# Mutating a minibinder against a Caenorhabditis nigoni ZP domain-containing protein

The target is a ZP domain-containing protein from Caenorhabditis nigoni.

Target sequence: MNFPIFSIFLIIFLGFSKSDPLTIDVEVRCAFNQLYWCGKMHIFEHNNYPKPHDIIRSEDFCTYDVIKRFHYTDIYLQGDTSPMYEIQYQLHHNCTPDVFWRCLNSEEPVEVPKIGDQVIVQNFRYCAQLNIDAYSRGTSEECPHPNGEF

Starting minibinder: QDPLVSDAEAEALLDILRRARRHLNRRGVTVETSEDGRTYYVRFRIGDNNLTIVFDVSDDEGEALLRRVLARFQ

Computed backbone of the complex, before any changes:
């Protein structure tokens, strides 16, 4: 039996588990009191066409609350050669006076710097805060899934 | 020492902060410290959203290194 070989394999495996840690906090605001409203939300990492976007988290919800909050941990971003990840959202929602559905897409991505191979993630972390003001925002167009069209 | 910011990590943090400034925000960077002085928040504003880089320090040596990083960043 080869105890040293097992130890070497374990060390190599731990080195490969390096990743870019991210926490995402989301606040979706429907500034219209006493409305029962719903949302279908996708949070995704943007990719250039023709690669579909990578879905990070998806939520379906309905609430009477003015603010709906989500907290996501253990997000590990994987990237190519570009220096930054691009985090965006799409919210399909009916937070309107007439309860009509709207498709609201983020206009500016939250860009997250990619961590170099030199950095051990022990003493810092990324926190992205997405603040989505939904009331009567978005278009009445169809709300296609971010990871591609059919 | 437990959760110290090493010299190598300090240089990597400075690189990350400079890269973030280059790409994210030219005018909306804030630096805040927790009440106990053990956590530093560097926030980059992106429209209605933000990215915060959070640093934790456990002792005076780590804090001194982090302050040096932030001074070189600014």
């Amino acid at each position: 039996m080869n105890f040293p070989i097992f130890s070497i394999f374990l060390i190599i495996f731990l080195g490969f588990s390096k990743s870019d840690p991210l926490t995402i906090d989301v606040e979706v605001r429907c500034a219209f009191n006493q409305l029962y409203w719903c949302g279908k939300m996708h949070i995704f990492e943007h990719n250039n066409y023709p690669k579909p976007h990578d879905i990070i988290r998806s939520e379906d919800f309905c609430t009477y609350d003015v603010i709906k909050r989500f907290h996501y941990t253990d997000i590990y971003l994987q990237g190519d050669t570009s220096p930054m990840y691009e985090i965006q959202y799409q919210l399909h929602h009916n937070c309107t006076p007439d309860v009509f559905w709207r498709c609201l897409n983020s206009e500016e991505p939250v860009e997250v710097p990619k961590i170099g191979d030199q950095v051990i993630v022990q003493n810092f972390r990324y926190c992205a805060q997405l603040n989505i003001d939904a009331y009567s925002r978005g278009t009445s167009e169809e709300c296609p899934h971010p990871n591609g069209e059919f | 020492q437990d959760p110290l910011v090493s010299d190598a990590e300090a240089e990597a943090l400075l690189d990350i902060l400079r890269r973030a400034r280059r790409h994210l925000n030219r005018r909306g960077v804030t630096v805040e410290t927790s009440e106990d002085g053990r956590t530093y928040y560097v926030r980059f504003r992106i429209g209605d959203n933000n990215l915060t880089i959070v640093f934790d320090v456990s002792d005076d040596e780590g804090e001194a290194l982090l302050r040096r990083v932030l001074a070189r960043f600014q």

Every structure and binding effect described here is inferred by computation, and none has been observed experimentally.

## 1. His23Gln

The binder's His23 sits in a loop against the target's Met84. What happens if glutamine takes its place?

Predicted affinity is about the same, and the starting design remains the current lead. Gln23 also touches Met84, so this contact does not appear to need a ring.

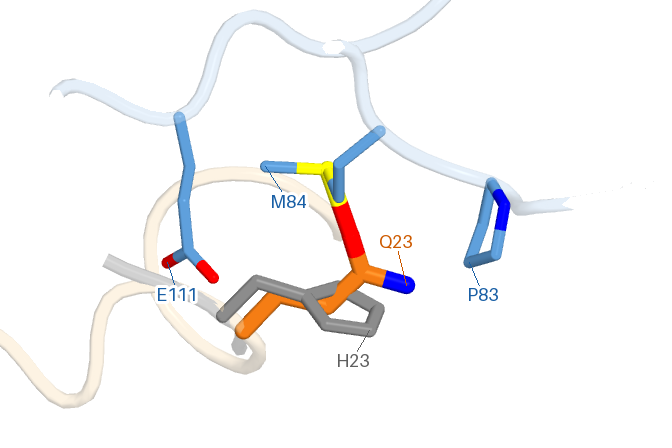
His23Gln near the target's Pro83, Met84 and Glu111, with the old side chain gray, the new one orange and target residues blue. Dashes in these pictures mark polar contacts in a single prediction; the text goes by what most predictions agree on, which may be fewer bonds.

## 2. Asn49Leu

Asn49, on the binder's third strand, rests against the target's Val110 and Leu130 and hydrogen-bonds to the backbone of Asn131. How does leucine fare among those neighbors?

Predicted affinity falls sharply. Leu49 keeps the hydrophobic contacts, but its side chain cannot form a hydrogen bond, and neighboring binder residue Asp48 rearranges to meet the target's Tyr89. The asparagine amide probably anchors this end of the strand.

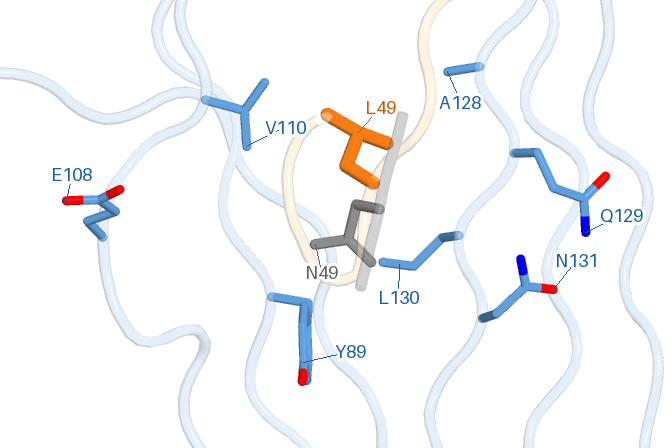
Asn49Leu with the target's Val110, Leu130 and Asn131.

## 3. Glu9Asn + Leu51Glu

Glu9, in the binder's first helix, hydrogen-bonds to the target's Asn123. Leu51, on the third strand, nestles among the target's Val110, Val112, Tyr126 and Ala128. What do asparagine at 9 and glutamate at 51 bring?

The mutant is far less likely to bind, by the model, and no reliable binding arrangement emerges. Burying a charge in a hydrophobic pocket is costly, which makes Leu51Glu the likelier cause, although the pair does not separate the effects.

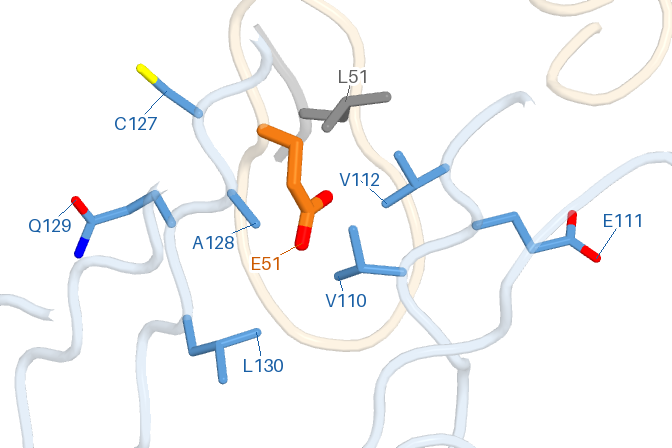
Leu51Glu, overlaid on the earlier design's pose, near the target's Val110, Val112 and Ala128.

## 4. Leu51Phe

Binder residue Leu51 lies in that same pocket of Val110, Val112, Tyr126 and Ala128. Would an aromatic side chain suit it?

This is a much poorer predicted binder. Phe51 reaches the target's Pro113 but loses Ala128. Being hydrophobic is apparently not enough: the broad, rigid ring seems to fit less well than a branched leucine.

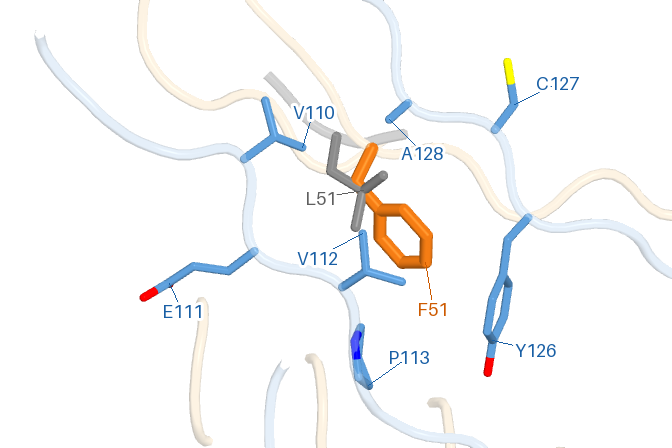
Leu51Phe among the target's Val110, Val112, Pro113, Tyr126 and Ala128.

## 5. Pro3Met

Pro3, at the start of the binder's first helix, has no consistent contact with the target. Does methionine make a difference?

Predicted affinity is essentially unchanged, and the mutation is not kept. Met3 also stays clear of the target, which likely explains the indifference.

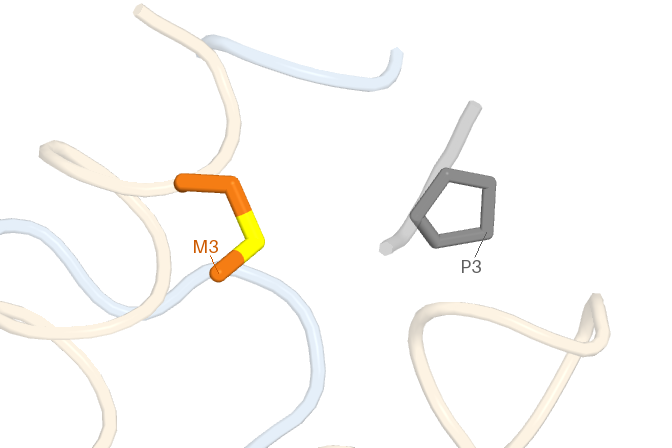
Pro3Met, with the old binder overlaid on the new pose and no target residue close enough to draw.

## 6. Leu13Asn + Ile46Trp

The binder's helical Leu13 touches the target's Phe124, while Ile46, on the second strand, touches the target's Glu108 and Val110. What follows from making one polar and the other larger?

Predicted affinity is lower. Asn13 trades Phe124 for Ile120, and Trp46 retains only Glu108. The binder's Leu51 also loses Val110. Thinner hydrophobic packing is a plausible cause, but either mutation could be responsible.

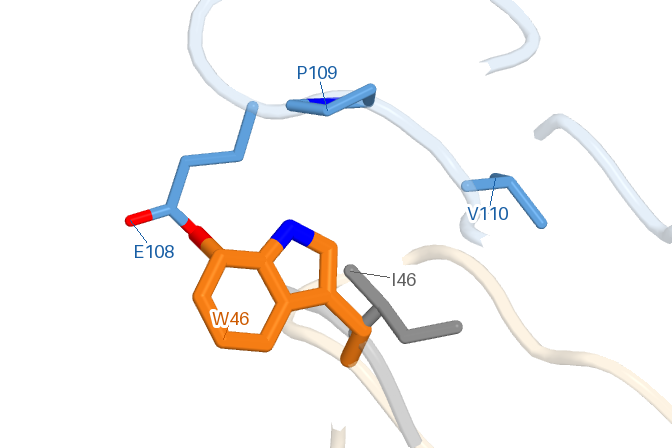
Ile46Trp beside the target's Glu108, Pro109 and Val110.

## 7. Glu9Gln + Asp56Glu

The binder's Glu9 hydrogen-bonds to the target's Asn123. Binder residue Asp56, on the third strand, pairs backbones with Asn123 and forms a salt bridge with the target's Arg125. What if the first loses its charge and the second grows longer?

Predicted affinity rises, and this mutant becomes the current lead. Gln9 now lies against the target's Ile120, while Glu56 preserves the backbone pairing and salt bridge. The binder's Ala20 and Ile53 pick up the target's Pro113, though some helix contacts are lost. The helix may be better seated, or the longer acid may meet Arg125 more comfortably. Neither mutation can take the credit alone.

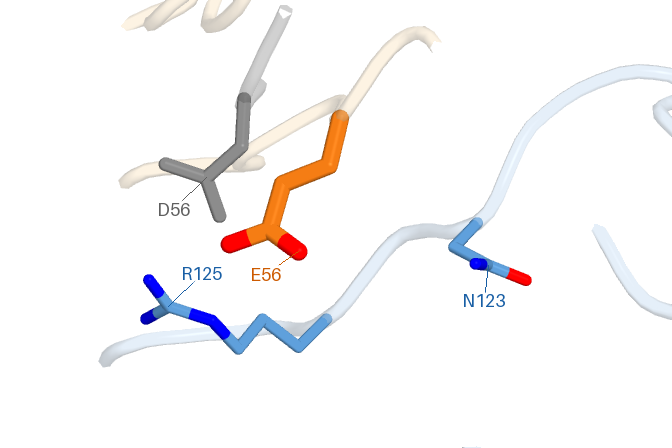
Asp56Glu with the target's Asn123 and Arg125.

## 8. Gln9Asp

In the current lead, Gln9 rests against the target's Ile120. How does a short, acidic side chain compare?

By the model, the mutant is about as likely to bind, so Gln9 stays. Asp9 touches the target's Val119 as well as Ile120. A negative charge is evidently tolerated here, which argues against explaining the previous gain simply by its removal.

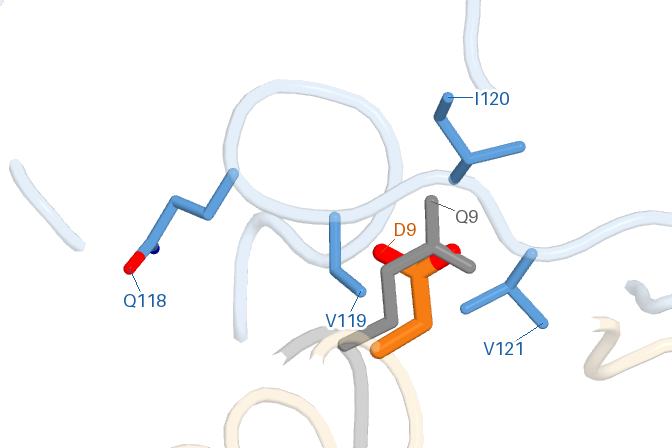
Gln9Asp beside the target's Val119, Ile120 and Val121.

## 9. Leu24Glu

Leu24, in a binder loop, touches the target's Met84 and Glu111. What does glutamate do in its place?

The mutant is a better predicted binder and becomes the current lead, carrying Gln9, Glu24 and Glu56. Glu24 makes no lasting contact with the target. Farther away, the binder's Gln9 gains hydrogen bonds to the backbone of the target's Val119 and Val121. Releasing the loop may let the helix settle differently, but the local contacts do not explain the gain.

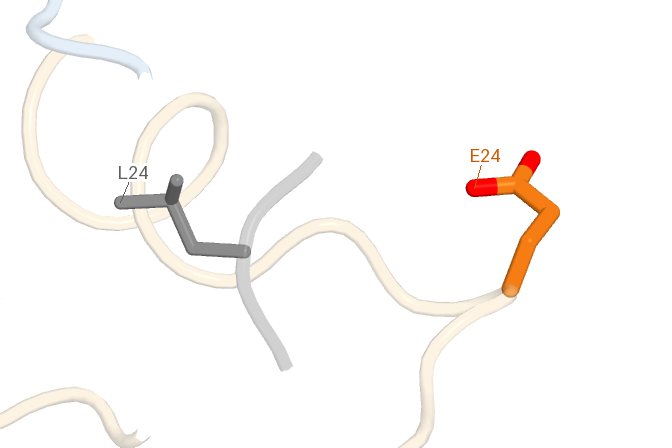
Leu24Glu, with the old binder overlaid on the new pose and no target residue within drawing range.

## 10. Asn49Phe + Leu51Phe

The binder's Asn49 touches the target's Val110 and Leu130 and bonds to the Asn131 backbone. Leu51 sits against the target's Val112, Tyr126 and Ala128. How does the strand fare with phenylalanine at both positions?

Predicted affinity is far lower. Both rings reach the target's Ile87, and Phe49 also meets Gln88 and Tyr89, but the binder shifts. Position 49 loses its hydrogen bond, and Gln9 loses its bonds to the target backbone. Touching more residues seems a poor exchange for the original fit.

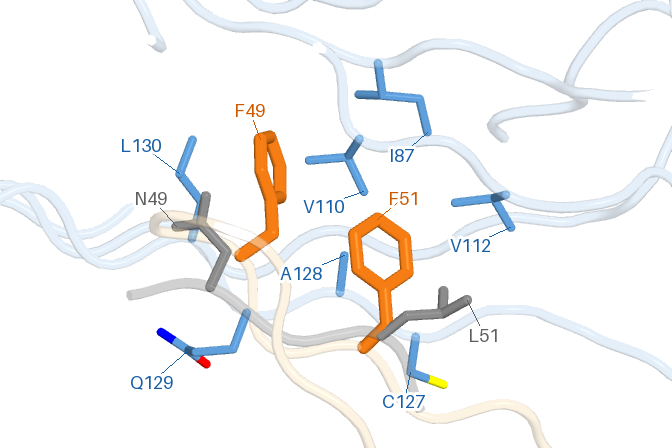
Asn49Phe + Leu51Phe near the target's Ile87, Val110, Val112, Ala128 and Leu130.

## 11. Leu51Phe

The current lead's Leu51 contacts the target's Val112, Tyr126 and Ala128. What does phenylalanine do here when Asn49 is left in place?

Predicted affinity falls steeply. The binder moves, and Phe51 gives up leucine's partners for the target's Val110 and Leu130. As in the starting design, the ring alone is enough to do the damage, probably because the pocket cannot accommodate its shape.

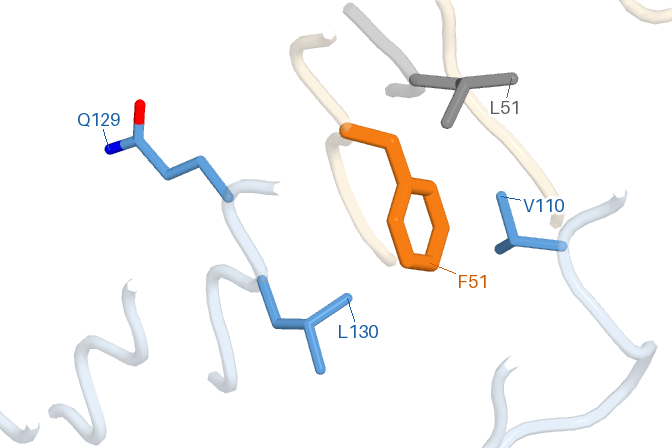
Leu51Phe, with the old binder overlaid on the new pose, near the target's Val110, Gln129 and Leu130.

## 12. Asn49Phe

The binder's Asn49 bonds to the target's Asn131 backbone while touching Val110 and Leu130. What does phenylalanine do here when Leu51 is left in place?

This mutant is much less likely to bind, by the model. Phe49 adds the target's Tyr89 to its neighbors, but the hydrogen bond disappears and the binder shifts. Leucine and phenylalanine both lack the amide, which strengthens the case that it matters.

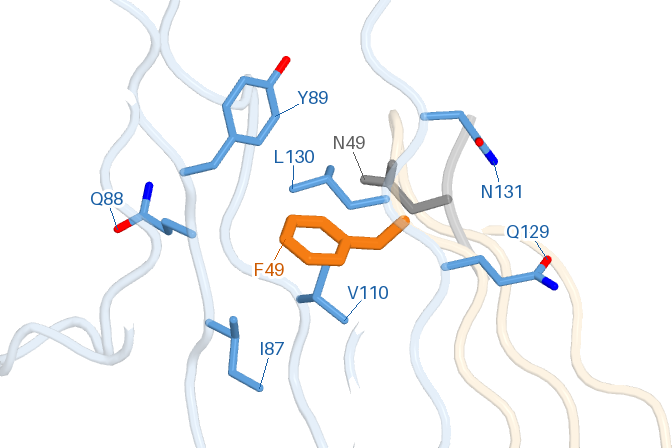
Asn49Phe among the target's Tyr89, Val110, Leu130 and Asn131.

## 13. Ile16Val + Glu56Gln

The binder's helical Ile16 touches the target's Pro113, Phe124 and Tyr126. Glu56 bonds through its backbone to the target's Gln122 and Asn123 and forms the salt bridge with Arg125. What comes of shortening one and neutralizing the other?

The result is a poorer predicted binder. Val16 keeps only Pro113. Gln56 still pairs with Asn123, but the salt bridge and the Gln122 bond are gone. Lost packing, lost charge attraction or both could account for the drop.

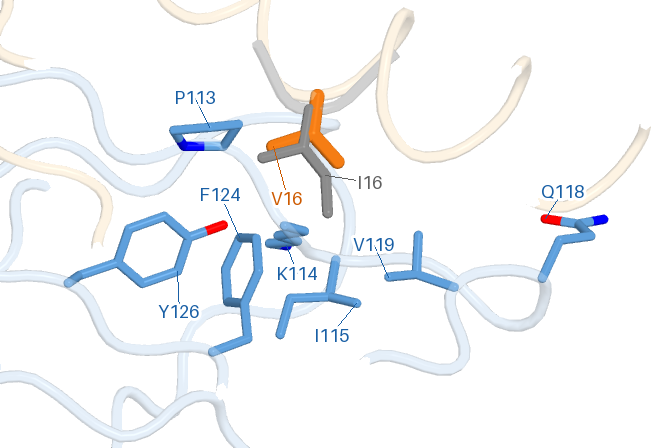
Ile16Val near the target's Pro113, Phe124 and Tyr126.

## 14. Leu13Ile + Leu51Tyr

The binder's Leu13 lies against the target's Ile120, Gln122 and Phe124, and Leu51 against Val112, Tyr126 and Ala128. Can isoleucine and tyrosine fill these roles?

Predicted affinity drops drastically, and the binder cannot be placed on the target with any certainty. Tyrosine is the stronger suspect, since even phenylalanine fared badly at 51, but a contribution from Ile13 cannot be excluded.

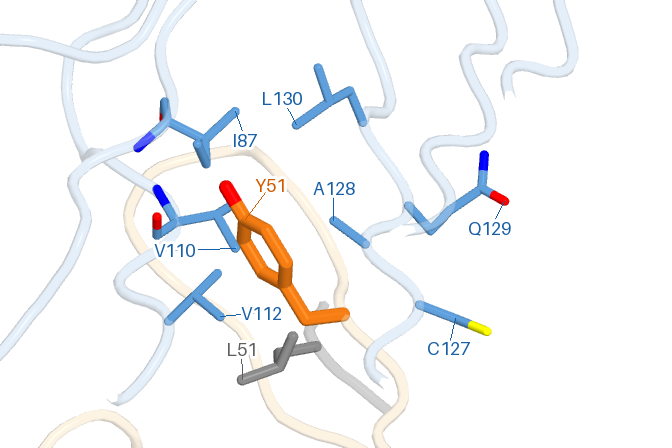
Leu51Tyr, overlaid on the earlier design's pose, near the target's Val110, Val112 and Ala128.

## 15. Ile53Pro

Ile53, in the middle of the binder's third strand, contacts the target's Phe124 and Tyr126. What does proline do there?

The mutant is far less likely to bind, by the model, and has no dependable docked position. Proline lacks a backbone NH and restricts the chain's geometry. It probably distorts the strand, whose flanking Thr52 and Val54 pair with the target's Cys127 and Arg125.

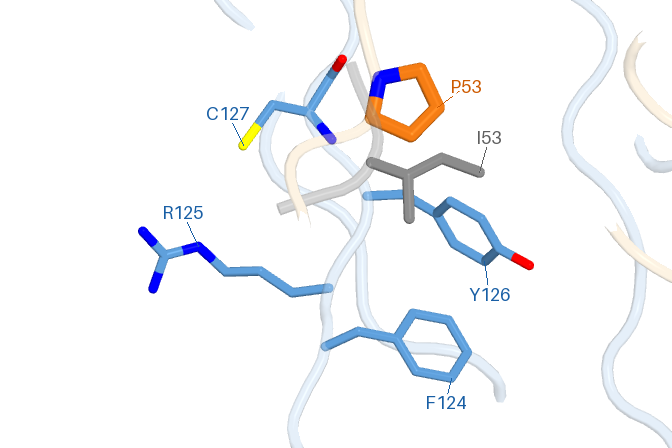
Ile53Pro, overlaid on the earlier design's pose, beside the target's Phe124, Arg125, Tyr126 and Cys127.

## 16. Ala12Val + Asn50Arg

The binder's helical Ala12 touches the target's Ile120, and Asn50, on the third strand, pairs backbones with the target's Gln129. Do larger side chains change matters?

Predicted affinity holds about level, so the current lead stays. Val12 adds the target's Gln118, and Arg50 keeps the pairing. A contact made through the backbone plausibly leaves the side chain free to vary.

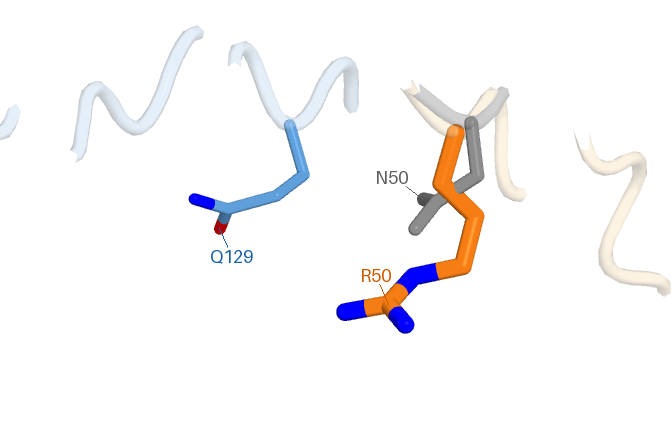
Asn50Arg beside the target's Gln129.

## 17. Asn49Asp

The binder's Asn49 meets the target's Val110, Leu130 and Asn131 backbone. Can aspartate, with nearly the same shape, stand in?

Predicted affinity is lower, though the drop is smaller than with leucine or phenylalanine. Asp49 keeps the same partners, including a hydrogen bond to Asn131, while the binder's Gln9 loses its bonds to the target backbone. A charge may be less welcome than a neutral amide beside these hydrophobic residues.

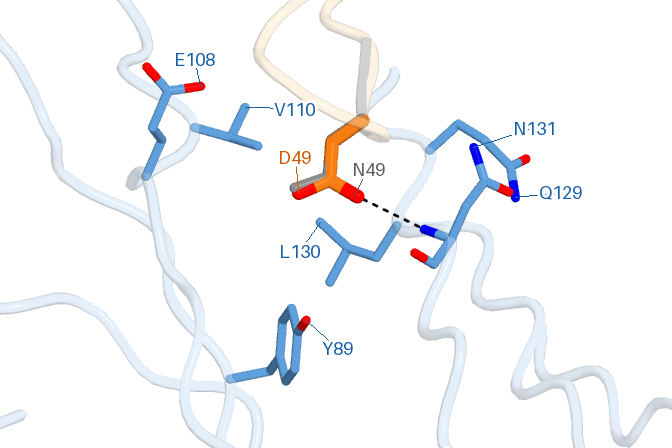
Asn49Asp with the target's Val110, Leu130 and Asn131.

## 18. Ile16Val + Glu24Ala

The binder's Ile16 touches the target's Pro113, Phe124 and Tyr126, while Glu24 has no regular partner. What happens when both are trimmed?

This is about as good a predicted binder as the current lead, which is retained. Val16 contacts the target's Pro113 and Ile115, and Ala24 stays off the interface. Unless the mutations offset each other, position 24 does not need its charge, and the drop in mutant 13 more likely came from Glu56Gln. Gln9's bonds to the target backbone also vanish, so they seem dispensable.

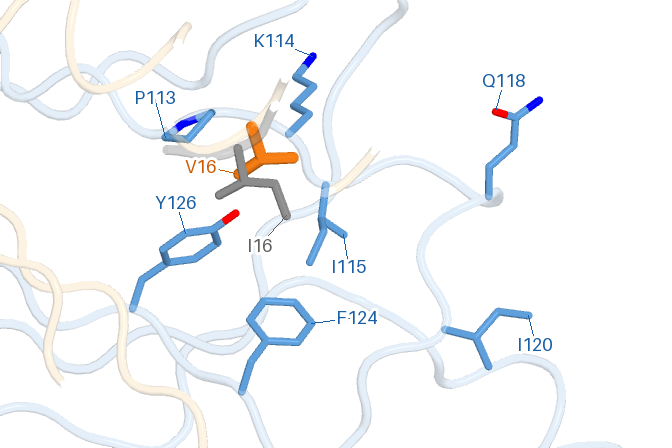
Ile16Val near the target's Pro113, Ile115, Phe124 and Tyr126.

## What this target wants from a binder

The best design is mutant 9, which carries Glu9Gln + Leu24Glu + Asp56Glu and has higher predicted affinity than the starting design.

Final sequence: QDPLVSDAQAEALLDILRRARRHENRRGVTVETSEDGRTYYVRFRIGDNNLTIVFEVSDDEGEALLRRVLARFQ

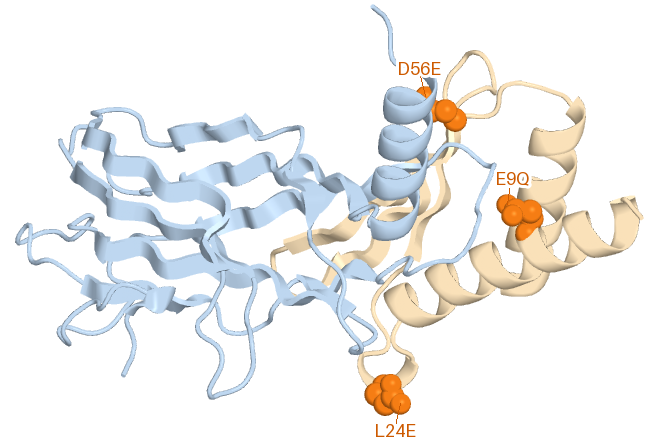
The whole final complex, with the target pale blue, the binder pale orange and side chains that differ from the start as orange spheres.

The predictions favor a binder strand that pairs with the target's backbone, with binder positions 50, 52, 54 and 56 meeting Gln129, Cys127, Arg125 and Asn123. Along it, they favor a small, neutral amide at 49 to bond with the target's Asn131, and leucine at 51 against Val112, Tyr126 and Ala128. Hydrophobic residues at 53 and 55 cover the target's Phe124, and an acid at 56 appears useful opposite Arg125.

The helix completes the modelled interface, with aliphatic side chains at 13 and 16 against the target's Ile120, Pro113, Phe124 and Tyr126. Position 9 accepts glutamine or aspartate, and position 24 seems better without leucine. Positions 3 and 23, and probably 12 and 50, leave room for variation.

The predictions weigh most clearly against hydrophobic or acidic replacements at 49, an aromatic ring at 51 and proline at 53. A charge at 51 also looks risky, although it was tested only alongside another mutation.